# A nanobody against an archaeal HIT protein, edit by edit

The starting design was a nanobody that rested all three CDR loops on a histidine triad (HIT) protein from Thermoprotei, covering parts of two helices and a neighboring strand.

Starting design: QLQLVESGGGLVQAGGSMRLSCAASGTGFIPGMGWHRQAPGKQRELVAKILGETPKYDDSVKGRFTISRDNTKNTVYLQMNSLKVEDTAVYYCAAWVVQPGIKRYWGQGTQVTVSS

Target: MEDCVFCRIVRGQLDAHFVYVGGRVVVFLDKYPVTRGHALVVPKDHYRDVFDAPGDVLSEMVFVAKVVALAQREALGARGVRLVMNSGREAGQEIFHAHMHVIPYGTERMDRRPLTRAEGEAVAEALRKALERLLGASR

The predicted pose of the binder on its target:
Amino acid sequence: MEDCVFCRIVRGQLDAHFVYVGGRVVVFLDKYPVTRGHALVVPKDHYRDVFDAPGDVLSEMVFVAKVVALAQREALGARGVRLVMNSGREAGQEIFHAHMHVIPYGTERMDRRPLTRAEGEAVAEALRKALERLLGASR
Amino acid sequence: QLQLVESGGGLVQAGGSMRLSCAASGTGFIPGMGWHRQAPGKQRELVAKILGETPKYDDSVKGRFTISRDNTKNTVYLQMNSLKVEDTAVYYCAAWVVQPGIKRYWGQGTQVTVSS
């Protein structure tokens, strides 16, 4: 979709702080985070919401969200993690490309203020390194 | 419950090329796969890994080795070019499976011998 912000991010037409790039699903930081480390799990293909996305895509989104949450615990000291997928405007969906919020709690509160570039670069790098450690990279 | 089967090893002259493959069978989401090697008298060391679609290489193999992955078959490949005698080792496939936590599985290993 040419007008979709998330499609444009996936295609590299808009900047984002990527944490994970998979075959069908990507992860990048929320620009208006609730807490430090707030990430979005997003399918590369455009589906509107939970009702539109195929079951195998939804399953991969949840598994990827679990890996991200583990990284948030290891790298950022999260003591809890909230997974949220809003489907429909009435449920708070503002971007009509299916996405799952992965929100770490116990990290710095950001209260949805804009993420600075420096903050985003640092957090994304920390999360990428944690993913590498979880997958046995360091040894 | 996950099984990794390597193939493609053998003997090759220095300067030559070889391709390793490793197929994963079993259940679970596999965000990462990779290759490690162990030379005689040395510890097993990382050669290359691929997390999702993002590869990473040990400095000793950058520019010579290429890791790639076919997610539809849960198969990882290692294309090894410009082989050196120092690349002689048993090469092990690894996969990281999402379980309660993340669990790493190893293949049985395949011998690669580079002769001068």

Numbering runs sequentially along each chain and follows no antibody scheme. All complexes were modeled, so structures and binding outcomes alike are predictions rather than measurements.

In CDR1, F29 lay against target E60, F63 and V64. In CDR2, L51 met target Y20, L131 and L135, while E53 and K56 formed salt bridges with target K44 and E132, respectively. In CDR3, W96 covered target L135 and G136, and V98, Q99 and I102 followed the target helix from F63 to L70. Each step below edited the working design, meaning the best binder up to that point.

## The hydrophobic patch and its borders

The first step, L51K/I102V, was predicted to weaken binding greatly. Binder L51 had occupied a hydrophobic patch, and I102 had touched target V67, L70 and L135. The variant had no reliable placement and was dropped. Burying a lysine's charge and shortening the isoleucine could both be costly, but their effects were not separated.

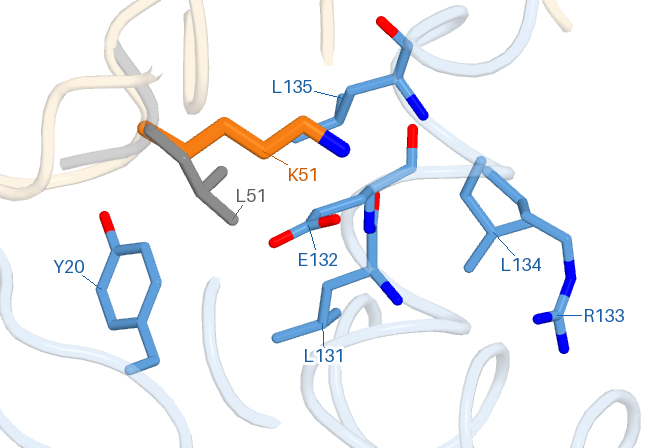
L51K, laid onto the earlier pose near target Y20, L131 and L135, with the old side chain gray, the new one orange and target residues blue. These views use one predicted model apiece and draw its polar contacts as dashes; the description keeps to bonds found in a majority of the models.

The model suggested that Q99W left affinity about where it was. Glutamine's backbone hydrogen bond to target K66 gave way to tryptophan contact with target F63, while binder V98 and P100 picked up backbone bonds to that lysine. Gains and losses may have canceled, and Q99 stayed.

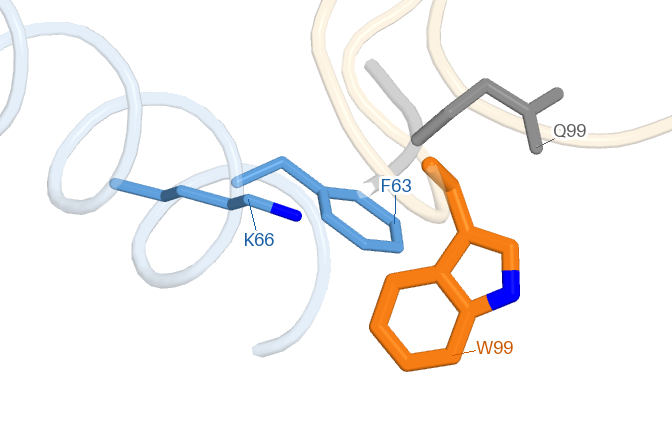
Q99W beside target F63 and K66.

Given W96Q, the binder was expected to bind far worse. Tryptophan had lain against target L135 and G136 and hydrogen-bonded to the leucine's backbone, whereas the variant could not be placed with confidence. Glutamine can also donate a hydrogen bond, so the broad ring was probably what this design missed. W96 stayed.

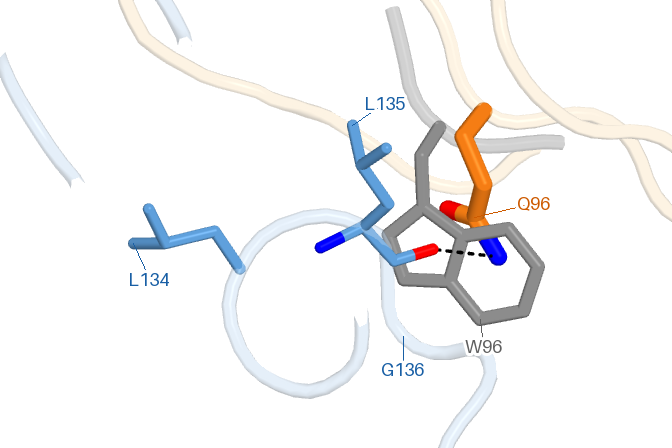
W96Q beside target L134, L135 and G136.

For P31D/W96T, the model expected sharply diminished binding. The pair removed the same ring and put a charge where proline had grazed target Y20, V67 and L135. Either edit could explain why no dependable pose emerged, and neither was kept.

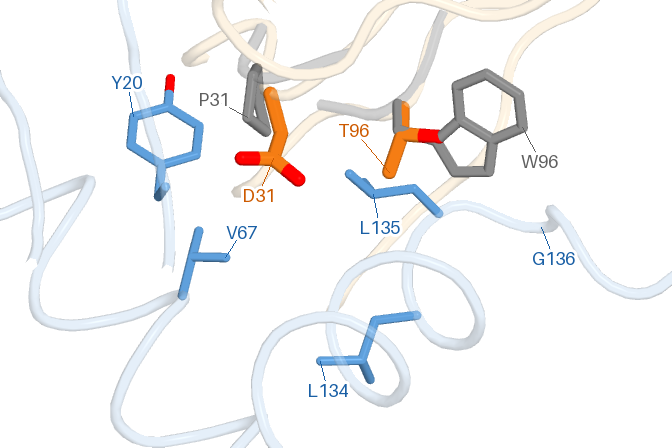
P31D/W96T, laid onto the earlier pose near target Y20, V67, L135 and G136.

With L51F/G101P/R104S, predicted binding fell steeply. Binder G101 and R104 had only brushed target K66 and R139, respectively, while L51 sat within the patch. With its placement uncertain, this discarded variant could not show which edit mattered.

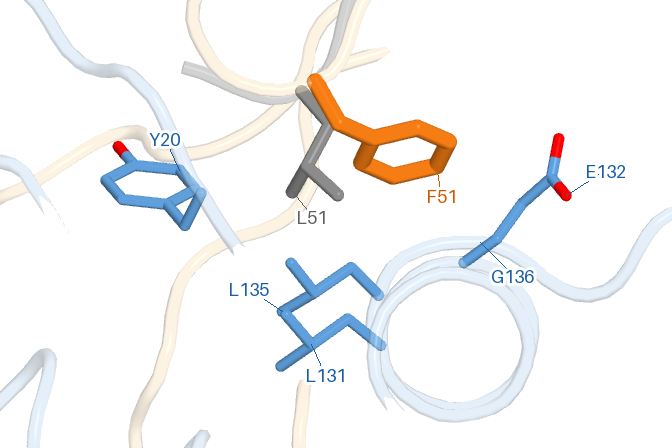
L51F among target Y20, L131, E132 and L135.

The predicted effect of L51F alone was also to weaken binding greatly. Leucine's contacts with target Y20, L131 and L135 again gave way to an uncertain pose, and L51 stayed. Phenylalanine is hydrophobic too, which suggests that this site selects for shape as well.

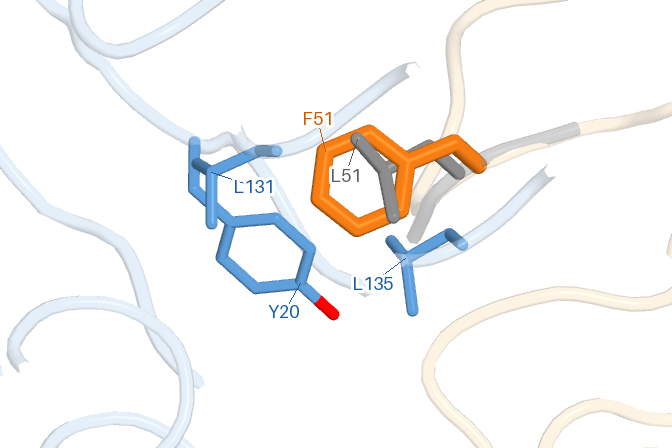
L51F facing target Y20, L131 and L135.

## CDR3 beside target K66 and the tail

The model suggested that P100R left affinity far higher, and this variant became the working design. Proline had skimmed target K66, whereas arginine made a backbone hydrogen bond to it. Binder R104 now also engaged the target's tail. A similar K66 bond had appeared with Q99W without a net gain, so releasing proline's constraint on the loop may have mattered more than that bond alone.

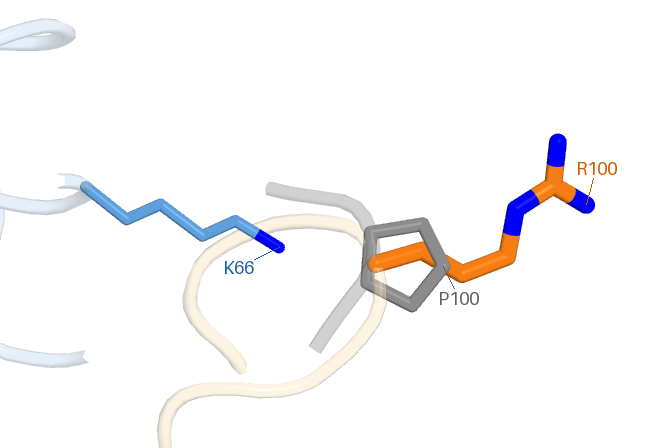
P100R next to target K66.

Given R100P/R104Q, the binder was expected to bind much worse, so both arginines stayed. Proline lost the bond to target K66. Binder R104 had bonded to the backbone of target A137 and S138 and leaned on R139, while glutamine bonded only to target S138. Undoing the previous edit could by itself account for the loss.

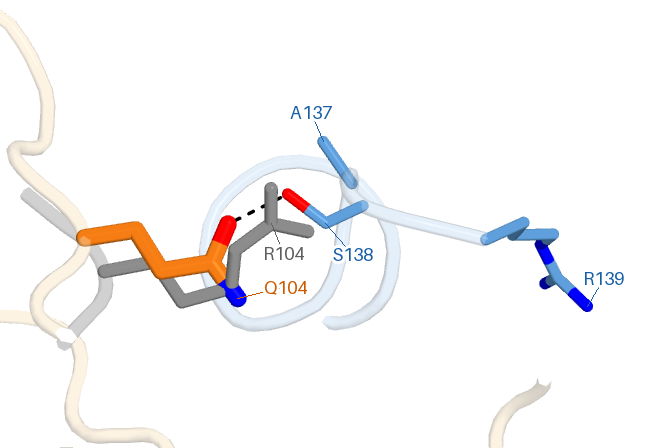
R104Q beside target A137, S138 and R139.

## CDR2 and the neighboring loops

For L51G, the model expected greatly diminished binding. In the working design, leucine touched target E132 and L135. Glycine offered no side chain, gave no convincing pose and was rejected. Removing this side chain thus appeared as unsuitable as enlarging it.

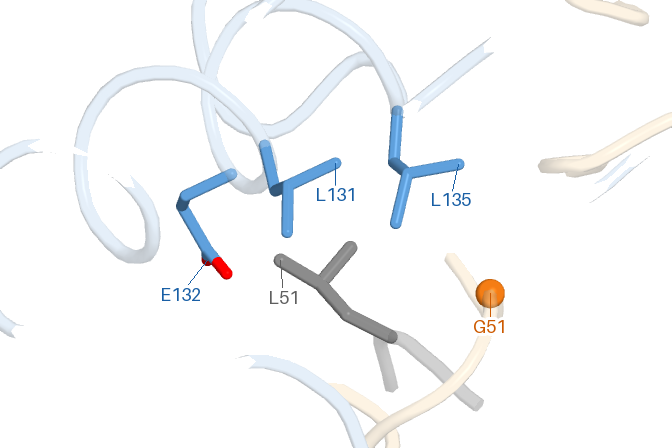
L51G near target L131, E132 and L135.

With E53H/T54Y, predicted binding weakened sharply, and the pair was dropped. Histidine preserved glutamate's backbone pairing with target V21 but lost the salt bridge to target K44. Tyrosine found no steady partner where threonine had grazed target V21. The missing charge pair is a plausible cause, though it was not isolated.

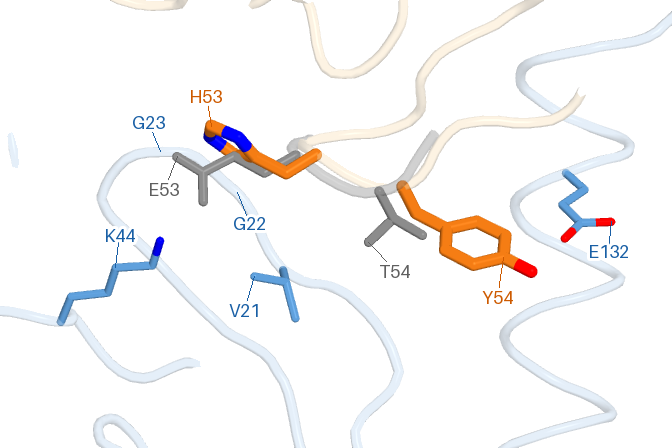
E53H/T54Y near target V21, G22, G23 and K44.

What P31V/K49Q/V98F did to modeled binding was weaken it greatly, so it was set aside. Binder position 31 traded target L135 for V67, and position 49 remained peripheral. Phenylalanine at 98 left target F63 and reached V67 and L70, while binder I102 lost its hold on target L70. The larger ring may have crowded its neighbor.

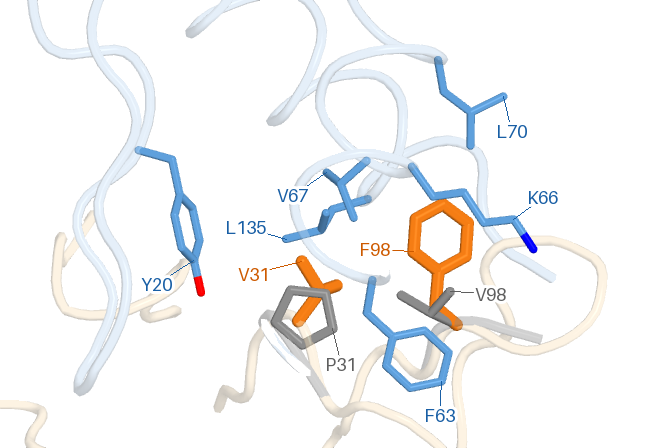
P31V and V98F among target F63, K66, V67, L70 and L135.

The model put affinity far lower after F29Y/E53Y/R104N, which was not kept. These edits added a hydroxyl to the ring facing target F63 and V64, removed the charge paired with target K44, and shortened the side chain reaching the target's tail. No trustworthy pose remained to help apportion the loss.

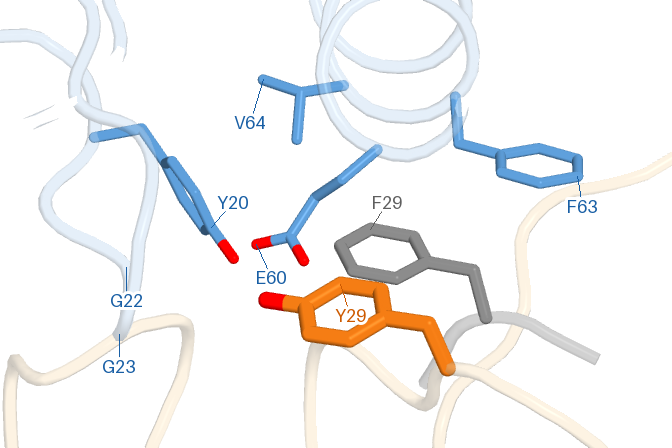
F29Y, laid onto the earlier pose near target E60, F63 and V64.

Given G52Y/T54S/R100L, the binder was expected to bind far worse. Binder G52 and T54 had skirted the target strand around V21, and R100 had bonded to target K66. The variant lacked a clear placement and was dropped. Tyrosine may not have fitted in glycine's space, though the other edits could have contributed.

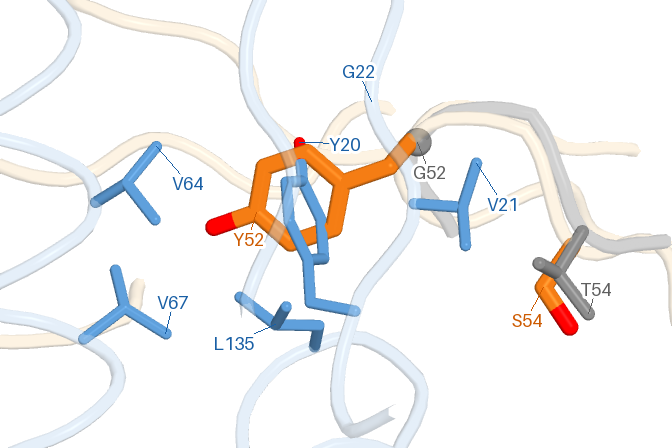
G52Y and T54S, laid onto the earlier pose near target Y20, V21 and G22.

## Around target L135, V67 and K66

For K49H/W96Q/G101W, the model expected essentially unaltered binding, and the working design stood. Glutamine at 96 retained contact with target L135 but lost G136, and position 101 still only brushed target K66. Histidine, replacing a peripheral lysine, bonded to the backbone of target L135 and touched G136 and A137. It may have taken over tryptophan's role, although this background also carried R100, unlike the earlier test of W96Q.

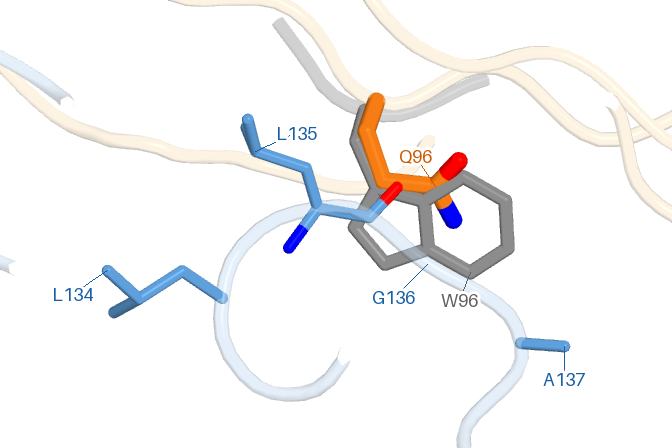
W96Q beside target L135, G136 and A137.

With P31M/G32A/K103E, predicted binding improved, and all three edits entered the working design. Proline had touched target L135, whereas methionine also reached target Y20, V64 and V67. Alanine added a glancing contact with target L135, and position 103 had no steady partner before or after. Fuller hydrophobic packing seems the likeliest explanation, but no edit was tested alone.

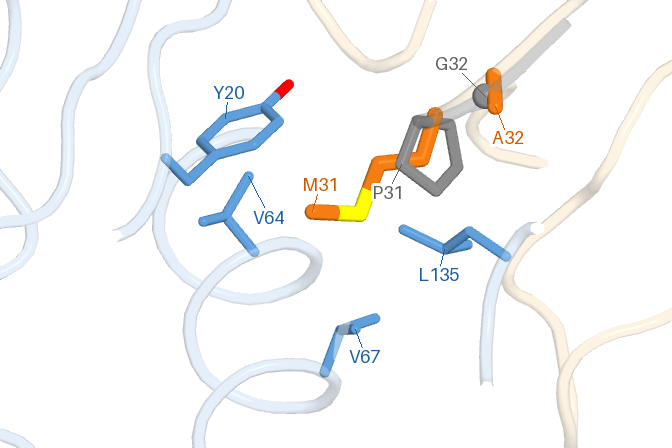
P31M and G32A among target Y20, V64, V67 and L135.

The predicted effect of Q99G was to leave binding much as it was, so Q99 remained. The backbone bond to target K66 survived, though binder I102 lost contact with target L134. As with Q99W, the side chain's identity seemed to matter little.

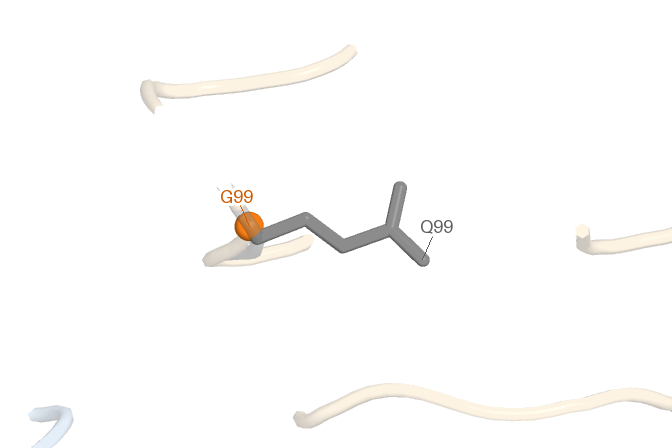
Q99G, with no target residue near enough to be drawn.

The model suggested that T54V/R100Q left affinity about the same, and the pair was not adopted. Valine grazed target V21 as threonine had, and glutamine kept the backbone bond to target K66. This argues that the earlier gain at binder position 100 did not require arginine's charge.

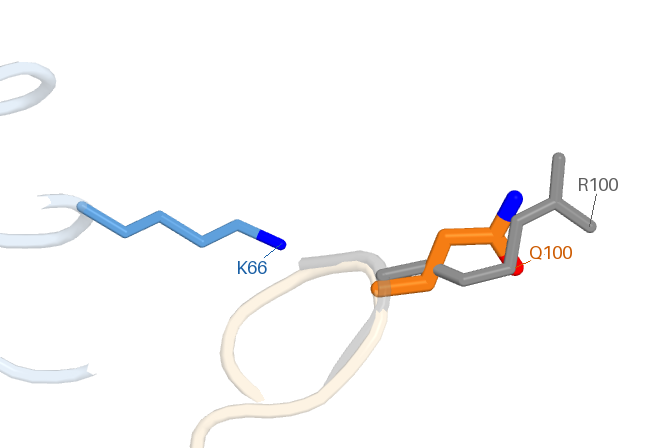
R100Q next to target K66.

Given M31L/K49D, the binder was expected to bind better, and both edits were kept. Leucine retained target Y20 and V67 but gave up V64 and L135. Binder A32 settled against target L135, and binder I102 lost that leucine while gaining a backbone bond to target S138. Aspartate replaced a loosely engaged lysine and sat near target E132, where like charges should repel. The contacts do not clearly explain this gain.

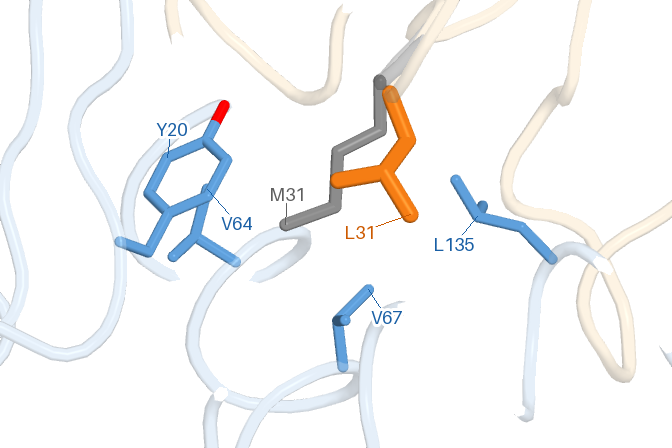
M31L among target Y20, V64, V67 and L135.

## What the target wants

The best design of the series carried P31L/G32A/K49D/P100R/K103E. It had a confidently modeled interface and was predicted to bind far better than the start.

Final design: QLQLVESGGGLVQAGGSMRLSCAASGTGFILAMGWHRQAPGKQRELVADILGETPKYDDSVKGRFTISRDNTKNTVYLQMNSLKVEDTAVYYCAAWVVQRGIERYWGQGTQVTVSS

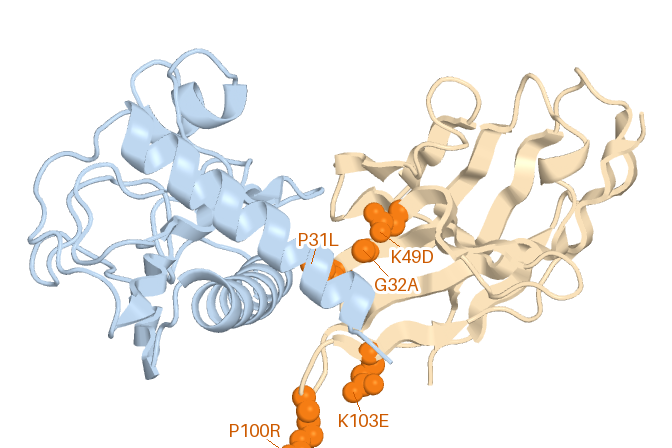
The whole final complex, with the target pale blue, the binder pale orange and side chains that differ from the start as orange spheres.

The predictions favor a closely fitted hydrophobic center. Binder L51 suits target Y20, L131 and L135, while binder F29, V98 and I102 cover the target helix from F63 to L70. The better designs paired leucine or methionine at 31 with alanine at 32. Tryptophan is favored at 96, where glutamine was tolerated only alongside other edits.

Around that center, the predictions favor an acidic side chain at binder position 53 facing target K44, and arginine at 104 reaching the target's tail. Binder positions 99 and 100 hold target K66 through their backbones: 99 accepted very different side chains, and 100 accepted arginine or glutamine. The predictions argue against proline at 100, glycine or phenylalanine at 51, and removing the ring at 96 on its own. Combined edits also suggest caution with charge in the hydrophobic patch and bulky rings at binder positions 52 and 98.